# A helical minibinder against Tneu_1679

An arginine projects from a loop between two helices of Tneu_1679, a DNA-binding protein from Pyrobaculum neutrophilum. It borders a hydrophobic patch of leucine, valine and isoleucine side chains, which has glutamines and acidic residues elsewhere around its edge. This is the site addressed by a 64-residue minibinder.

Target sequence: MAEGGYEDRELEELRRKKLEELQKKAELERQAQIAAAQRRIALKKILTPAALARLDNIRVVRPELAEALEQQLIALASSGRVRVPIDEDTLKEILEAVYSQSKREYRFRL

Starting binder sequence: MSESDEEFNRHARIAAVLIRRRGGGPRAVEEVMEYLREQGFDRSSREMRRDVERIVRRVYRRAQ

Structure prediction before any mutation:
Amino acid sequence: MAEGGYEDRELEELRRKKLEELQKKAELERQAQIAAAQRRIALKKILTPAALARLDNIRVVRPELAEALEQQLIALASSGRVRVPIDEDTLKEILEAVYSQSKREYRFRL
Amino acid sequence: MSESDEEFNRHARIAAVLIRRRGGGPRAVEEVMEYLREQGFDRSSREMRRDVERIVRRVYRRAQ
């Protein structure tokens, strides 16, 4: 049995697999950062500064909601179905439509 | 409420608000439905129309 050659090959394969995993993780993180930057650029075009500031405050408290809102607002703006820029009053109405449903369901349990 | 139903309702409510603010009109329900189909929501047209009509009506009531 060529134990030295066999073990060197297995070690090299393990090292290569680990390097591929690290490279894939780094590339995924890089792609996520690029996508986030592109989303920010798009949001600046479709939201007034006041609306963007309000969305940023939502991100602190409910990051998953903020991400969903960002993606949807961009999709709606791209579809041509809505008037841009979206102002702070409009964003407040959106939040009331979404949050008010959750509050009513929570309050109803009481 | 399932995650899929919550996602559908969020999409529909946001679209309804924005379409109303653009100046809505008699096609508001249809435009919301078209948007939802573009987003890949797979509901029968009857179910989708019923849910969307309810959401649009509620959004219009809030606006006064």

All structures and binding outcomes described here are computed predictions, not measurements. Each round applies one or more mutations to the running best and compares the two. Residues numbered up to 64 belong to the binder, and those with higher numbers to the target.

Initially, binder helix 1 lays I14, A15, V17 and L18 across the patch formed by target L76, V82, I86 and I94. Binder R20 and R21 pair with target E93, while E34 and E38 in helix 2 pair with the loop arginine, R81.

## The face formed by helices 1 and 2

Round 1 introduces M1P+A15Y, and the complex is predicted to be slightly tighter than with the starting design. In helix 1, A15 reaches only target L76, whereas tyrosine extends to R81 and V82 as well. Position 1 makes no lasting contact in either form. Broader coverage by the ring is therefore the likelier explanation, although the mutations are not tested separately. Both are carried forward.

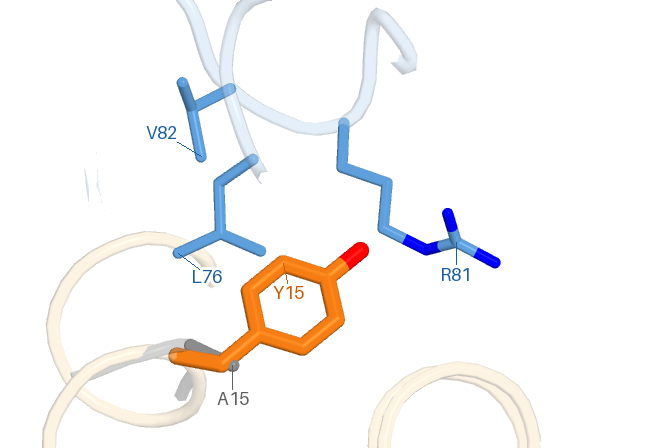
A15Y beside target L76, R81 and V82, with the old side chain in gray, the new one in orange and target residues in blue. In every panel, a dashed line is a polar contact in that particular model; the text follows the consensus of the predictions, so the two can differ.

Round 2 tests H11N, and predicted engagement is comparable to that of the running best. Histidine at this helix 1 position rests against target Q72 and forms a hydrogen bond with it through the backbone. Asparagine loses that bond but stays in contact, which may make the two polar residues roughly equivalent here. H11 stays.

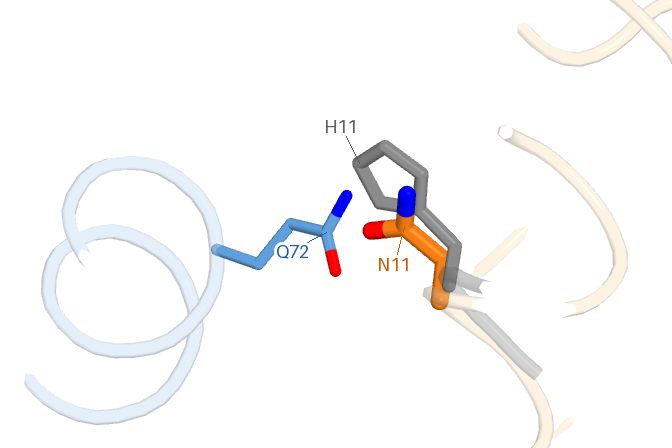
H11N beside target Q72.

With R20K+R21G, in round 3, modelled binding deteriorates. Lysine preserves the salt bridge from position 20 to target E93. Glycine, however, gives up everything R21 provides: salt bridges to D87 and E93, a hydrogen bond to T90, and packing against D89 and T90. That loss is a plausible cause, and glycine may also destabilize helix 1. The pair is discarded.

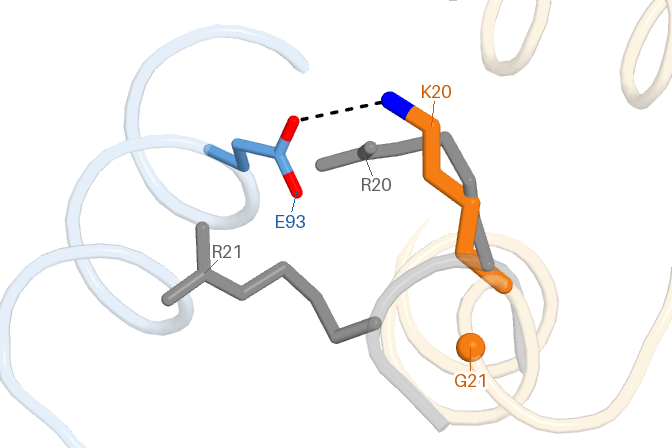
R20K+R21G near target E93, with the old binder superimposed on the new pose.

In round 4, R10Q+E38W is predicted to reduce affinity sharply. Glutamine in helix 1 keeps the contact with target V98, leaves A68 and gains a hydrogen bond to Q72. In helix 2, tryptophan replaces the salt bridge to R81 with a contact on S79. Removing the charge partner of the loop arginine could be costly, but this round alone cannot divide the effect. Neither mutation is kept.

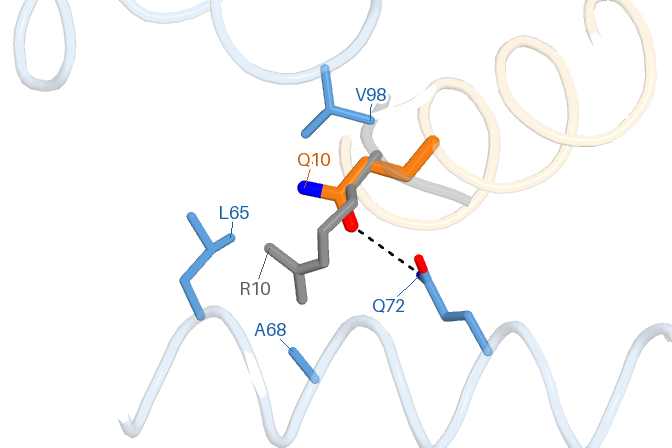
R10Q among target L65, A68, Q72 and V98.

## The hydrophobic patch and target Q72

Round 5 combines H11S+L18F+R62L, and the prediction is, in a word, better. Serine hydrogen-bonds to target Q72 without the packing that histidine makes there. Phenylalanine retains the contacts of L18 with V82, I86 and I94 and adds L76 and T90. In helix 3, R62 had touched E96 and bonded to its backbone, whereas leucine lies against A97. Any of these changes could contribute, and all three enter the running best.

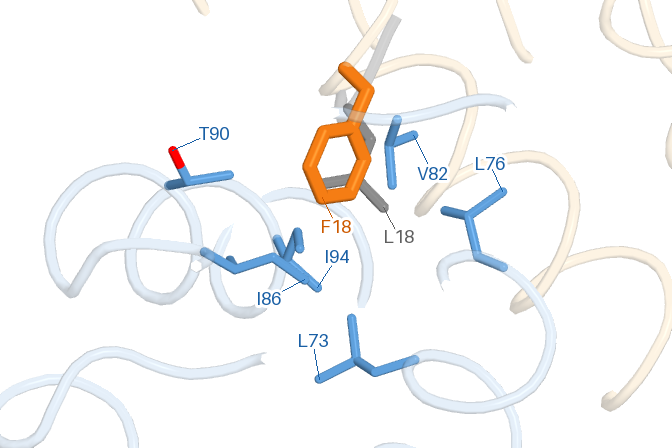
L18F among target L73, L76, V82, I86, T90 and I94.

The R10Q+R20Y variant of round 6 is expected to bind the target less well. Binder R10 lies along target A68, Q72 and V98, but glutamine holds only V98. Tyrosine merely grazes E93 and has no positive charge to replace the salt bridge of R20. Helix 1 thus loses contact at two separate places, either of which might matter, and the variant is set aside.

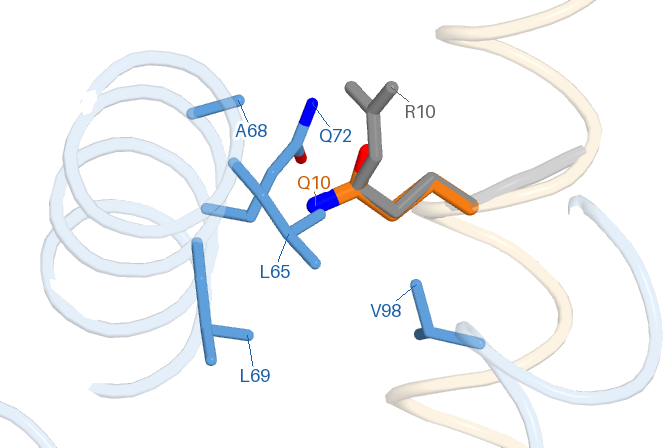
R10Q with target L65, A68, L69, Q72 and V98.

Round 7 introduces Y15F+A63L, and the modelled complex is about as tight as with the running best. Phenylalanine covers target L76, R81 and V82 just as tyrosine does, suggesting that the ring matters more than its hydroxyl. Leucine gives position 63 in helix 3 a new contact with E93, while the salt bridge from binder R20 to that residue disappears. These changes may offset each other, and neither mutation is adopted.

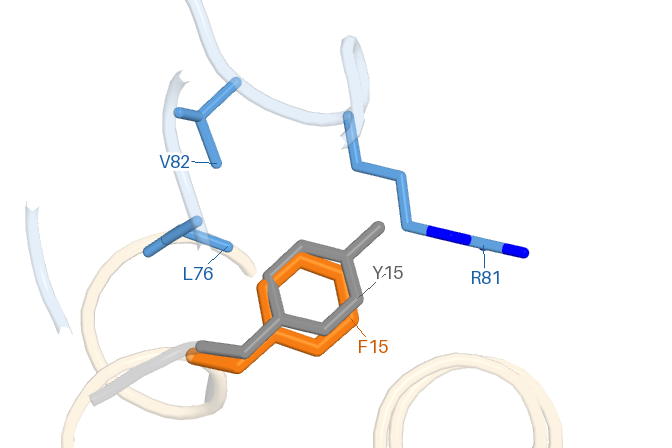
Y15F beside target L76, R81 and V82.

Round 8 makes the reversion S11H, and predicted engagement is reduced. Histidine again packs against target Q72 and bonds through the backbone, while binder R10 loses V98 and Y15 loses V82. This single mutation indicates that serine contributes to the gain of round 5. Since asparagine earlier did no better than histidine, a very small polar side chain may let helix 1 sit more comfortably over Q72. S11 is retained.

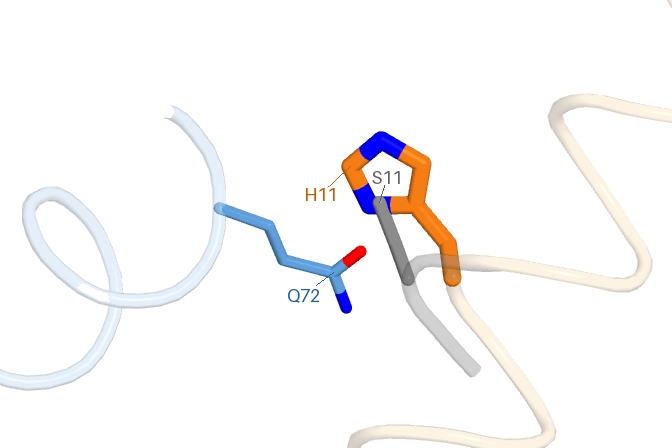
S11H beside target Q72.

With F18S, in round 9, computed binding holds steady. The ring spans target L76, V82, I86, T90 and I94, whereas serine only brushes L76 and V82. New hydrogen bonds from binder E7 and R10 to Q72 may compensate, but the contacts do not readily explain why so much packing is dispensable. The result cautions against crediting round 5 to its most conspicuous side chain. F18 remains.

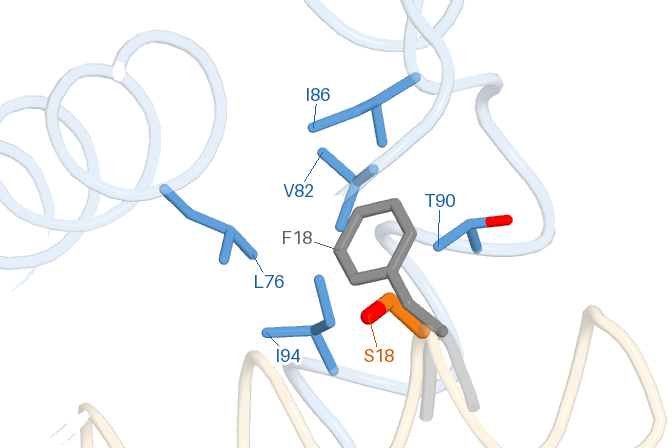
F18S among target L76, V82, I86, T90 and I94.

In round 10, the E7A mutation slightly enhances predicted affinity. Glutamate and alanine alike make only marginal contact with target Q72 from this early turn of helix 1, and binder R13 gains a contact with V98. Alanine favors helices and may steady this segment, although the contacts offer little direct explanation. E7A joins the running best.

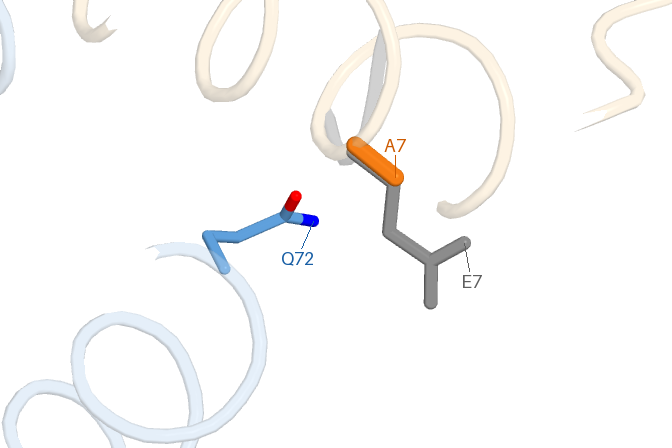
E7A beside target Q72.

## The polar and charged rim

Round 11 applies R13A+E34D+R58S, and the predicted outcome is worse. Binder R13 runs along target A97, V98 and Q101 and hydrogen-bonds to Q101, whereas alanine reaches only A97. Aspartate loses the faint contact between E34 and R81. In helix 3, serine exchanges packing against Q101 for hydrogen bonds to S100, Q101 and R104. These new bonds apparently fail to offset the losses, which include the bond from binder S11 to Q72. None of the mutations is kept.

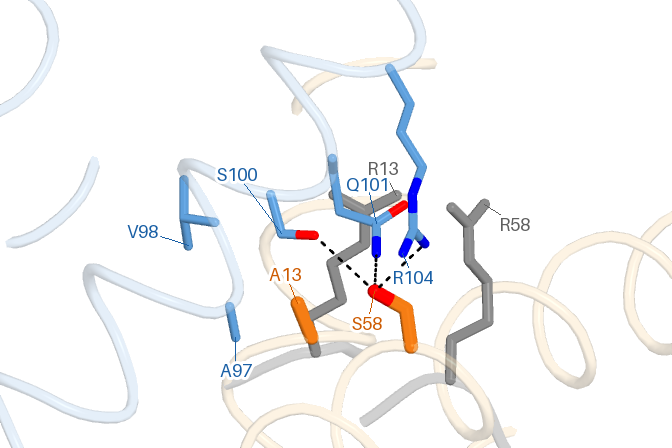
R13A+R58S with target A97, V98, S100, Q101 and R104.

The variant of round 12 carries R10Q alone and is expected to bind about as well as the running best. Glutamine gives up target A68 but stays against Q72 and V98 and adds a hydrogen bond to Q72. This tolerance points to E38W and R20Y as the likelier liabilities in rounds 4 and 6, although the surrounding sequence has since changed. R10 stays.

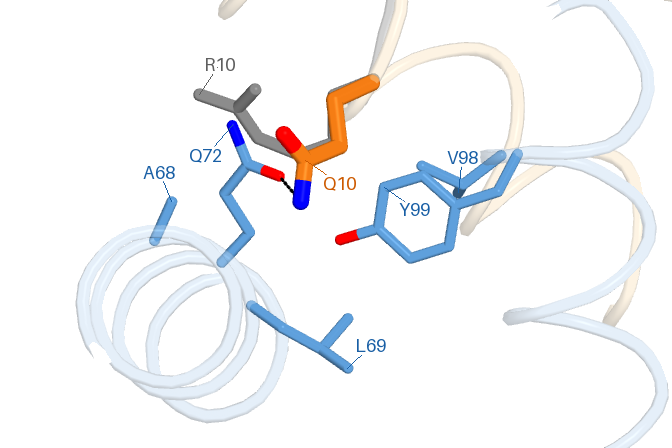
R10Q among target A68, L69, Q72, V98 and Y99.

Round 13 tests R10Q+E34D, and the complex is predicted to be about as tight as before. Here glutamine keeps only target V98 from the contacts of R10. In helix 2, aspartate preserves the negative charge and, like glutamate, just skims R81. Both positions seem to tolerate these shorter polar side chains, and the running best is unchanged.

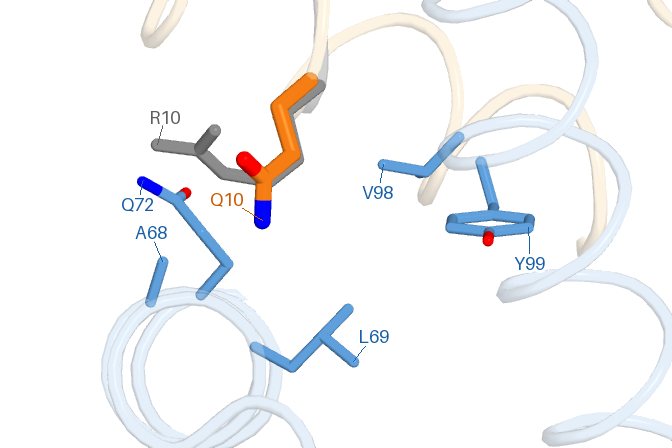
R10Q shown with target A68, L69, Q72, V98 and Y99.

Round 14 introduces Y15Q+R20Y+E34W, and predicted engagement is greatly reduced. The variant cannot be placed reliably on the target, so its new contacts are unknown. The mutations remove the ring that covers target L76, R81 and V82, the positive charge paired with E93, and a negative charge near R81. Their combined loss may leave too little to orient the binder, and all three are discarded.

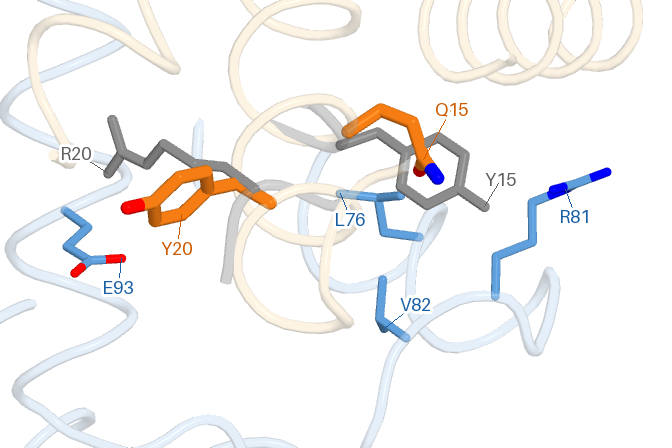
Y15Q+R20Y with target L76, R81, V82 and E93.

With V17F+R20N, in round 15, modelled binding deteriorates severely. Phenylalanine keeps the contacts of valine with target E93 and I94 and adds T90, while asparagine loses the E93 salt bridge and finds no stable partner. Binder Y15 also loses V82. The larger ring may displace helix 1, the missing charge may weaken its hold, or both. The pair is not adopted.

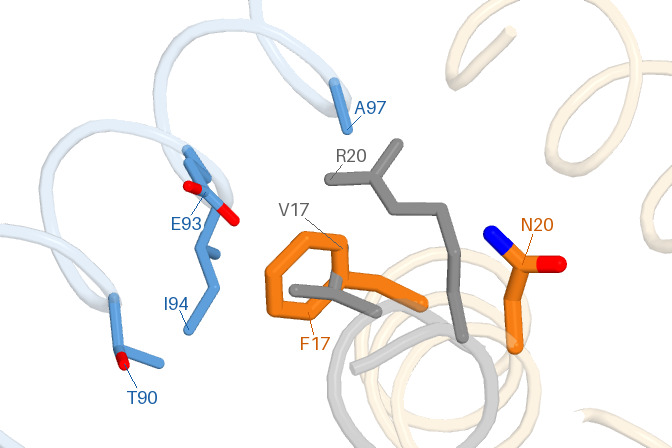
V17F+R20N with target T90, E93, I94 and A97.

In round 16, E34D alone is neutral with respect to predicted affinity. Either acid makes only glancing contact with target R81, so shortening the side chain seems to cost little. This agrees with round 13 and suggests that the decline in round 11 arises from R13A, R58S or both. E34 is retained.

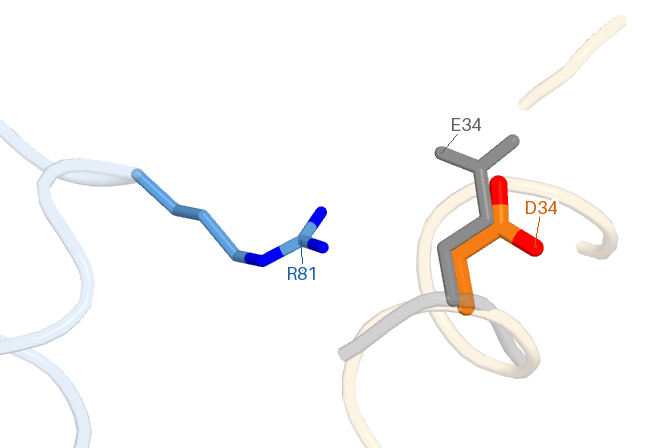
E34D beside target R81.

## The assembled interface

The best design overall is that of round 10, which carries M1P+E7A+H11S+A15Y+L18F+R62L. It is predicted to bind far better than the starting design, and its interface is modelled with confidence.

Final binder sequence: PSESDEAFNRSARIYAVFIRRRGGGPRAVEEVMEYLREQGFDRSSREMRRDVERIVRRVYRLAQ

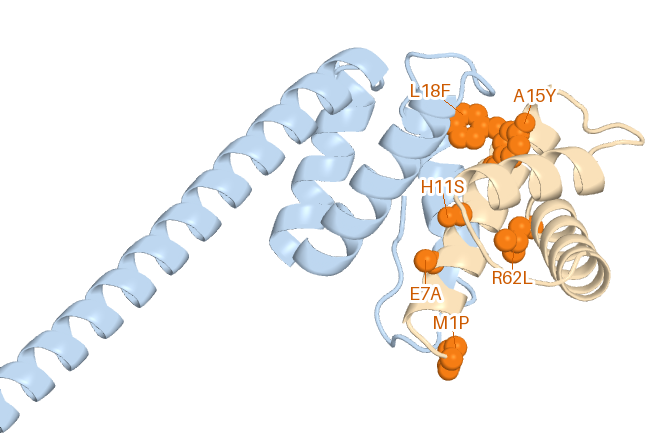
The whole final complex, with the target in pale blue, the binder in pale orange and side chains that differ from the start as orange spheres.

The predictions favor an interface carried by binder helix 1. Position 11 is best served by a small serine that hydrogen-bonds to target Q72, and position 15 by an aromatic ring, tyrosine or phenylalanine, over L76, R81 and V82. Binder I14 and V17 supply aliphatic contact with I94, although neither is varied alone. F18 covers the hydrophobic patch, yet serine does about as well there, and position 10 accepts arginine or glutamine.

Around this core, the predictions favor complementary charge and long reach: basic residues at binder positions 20 and 21 facing target E93, an acid at 38 facing R81, and arginine at 13 extending to Q101. These preferences are inferred from combined mutations and are correspondingly less certain. The changes to avoid are histidine at 11 and combinations that strip away these charged side chains, particularly those that also remove the ring at 15 or place a bulky aromatic at 17 or 38.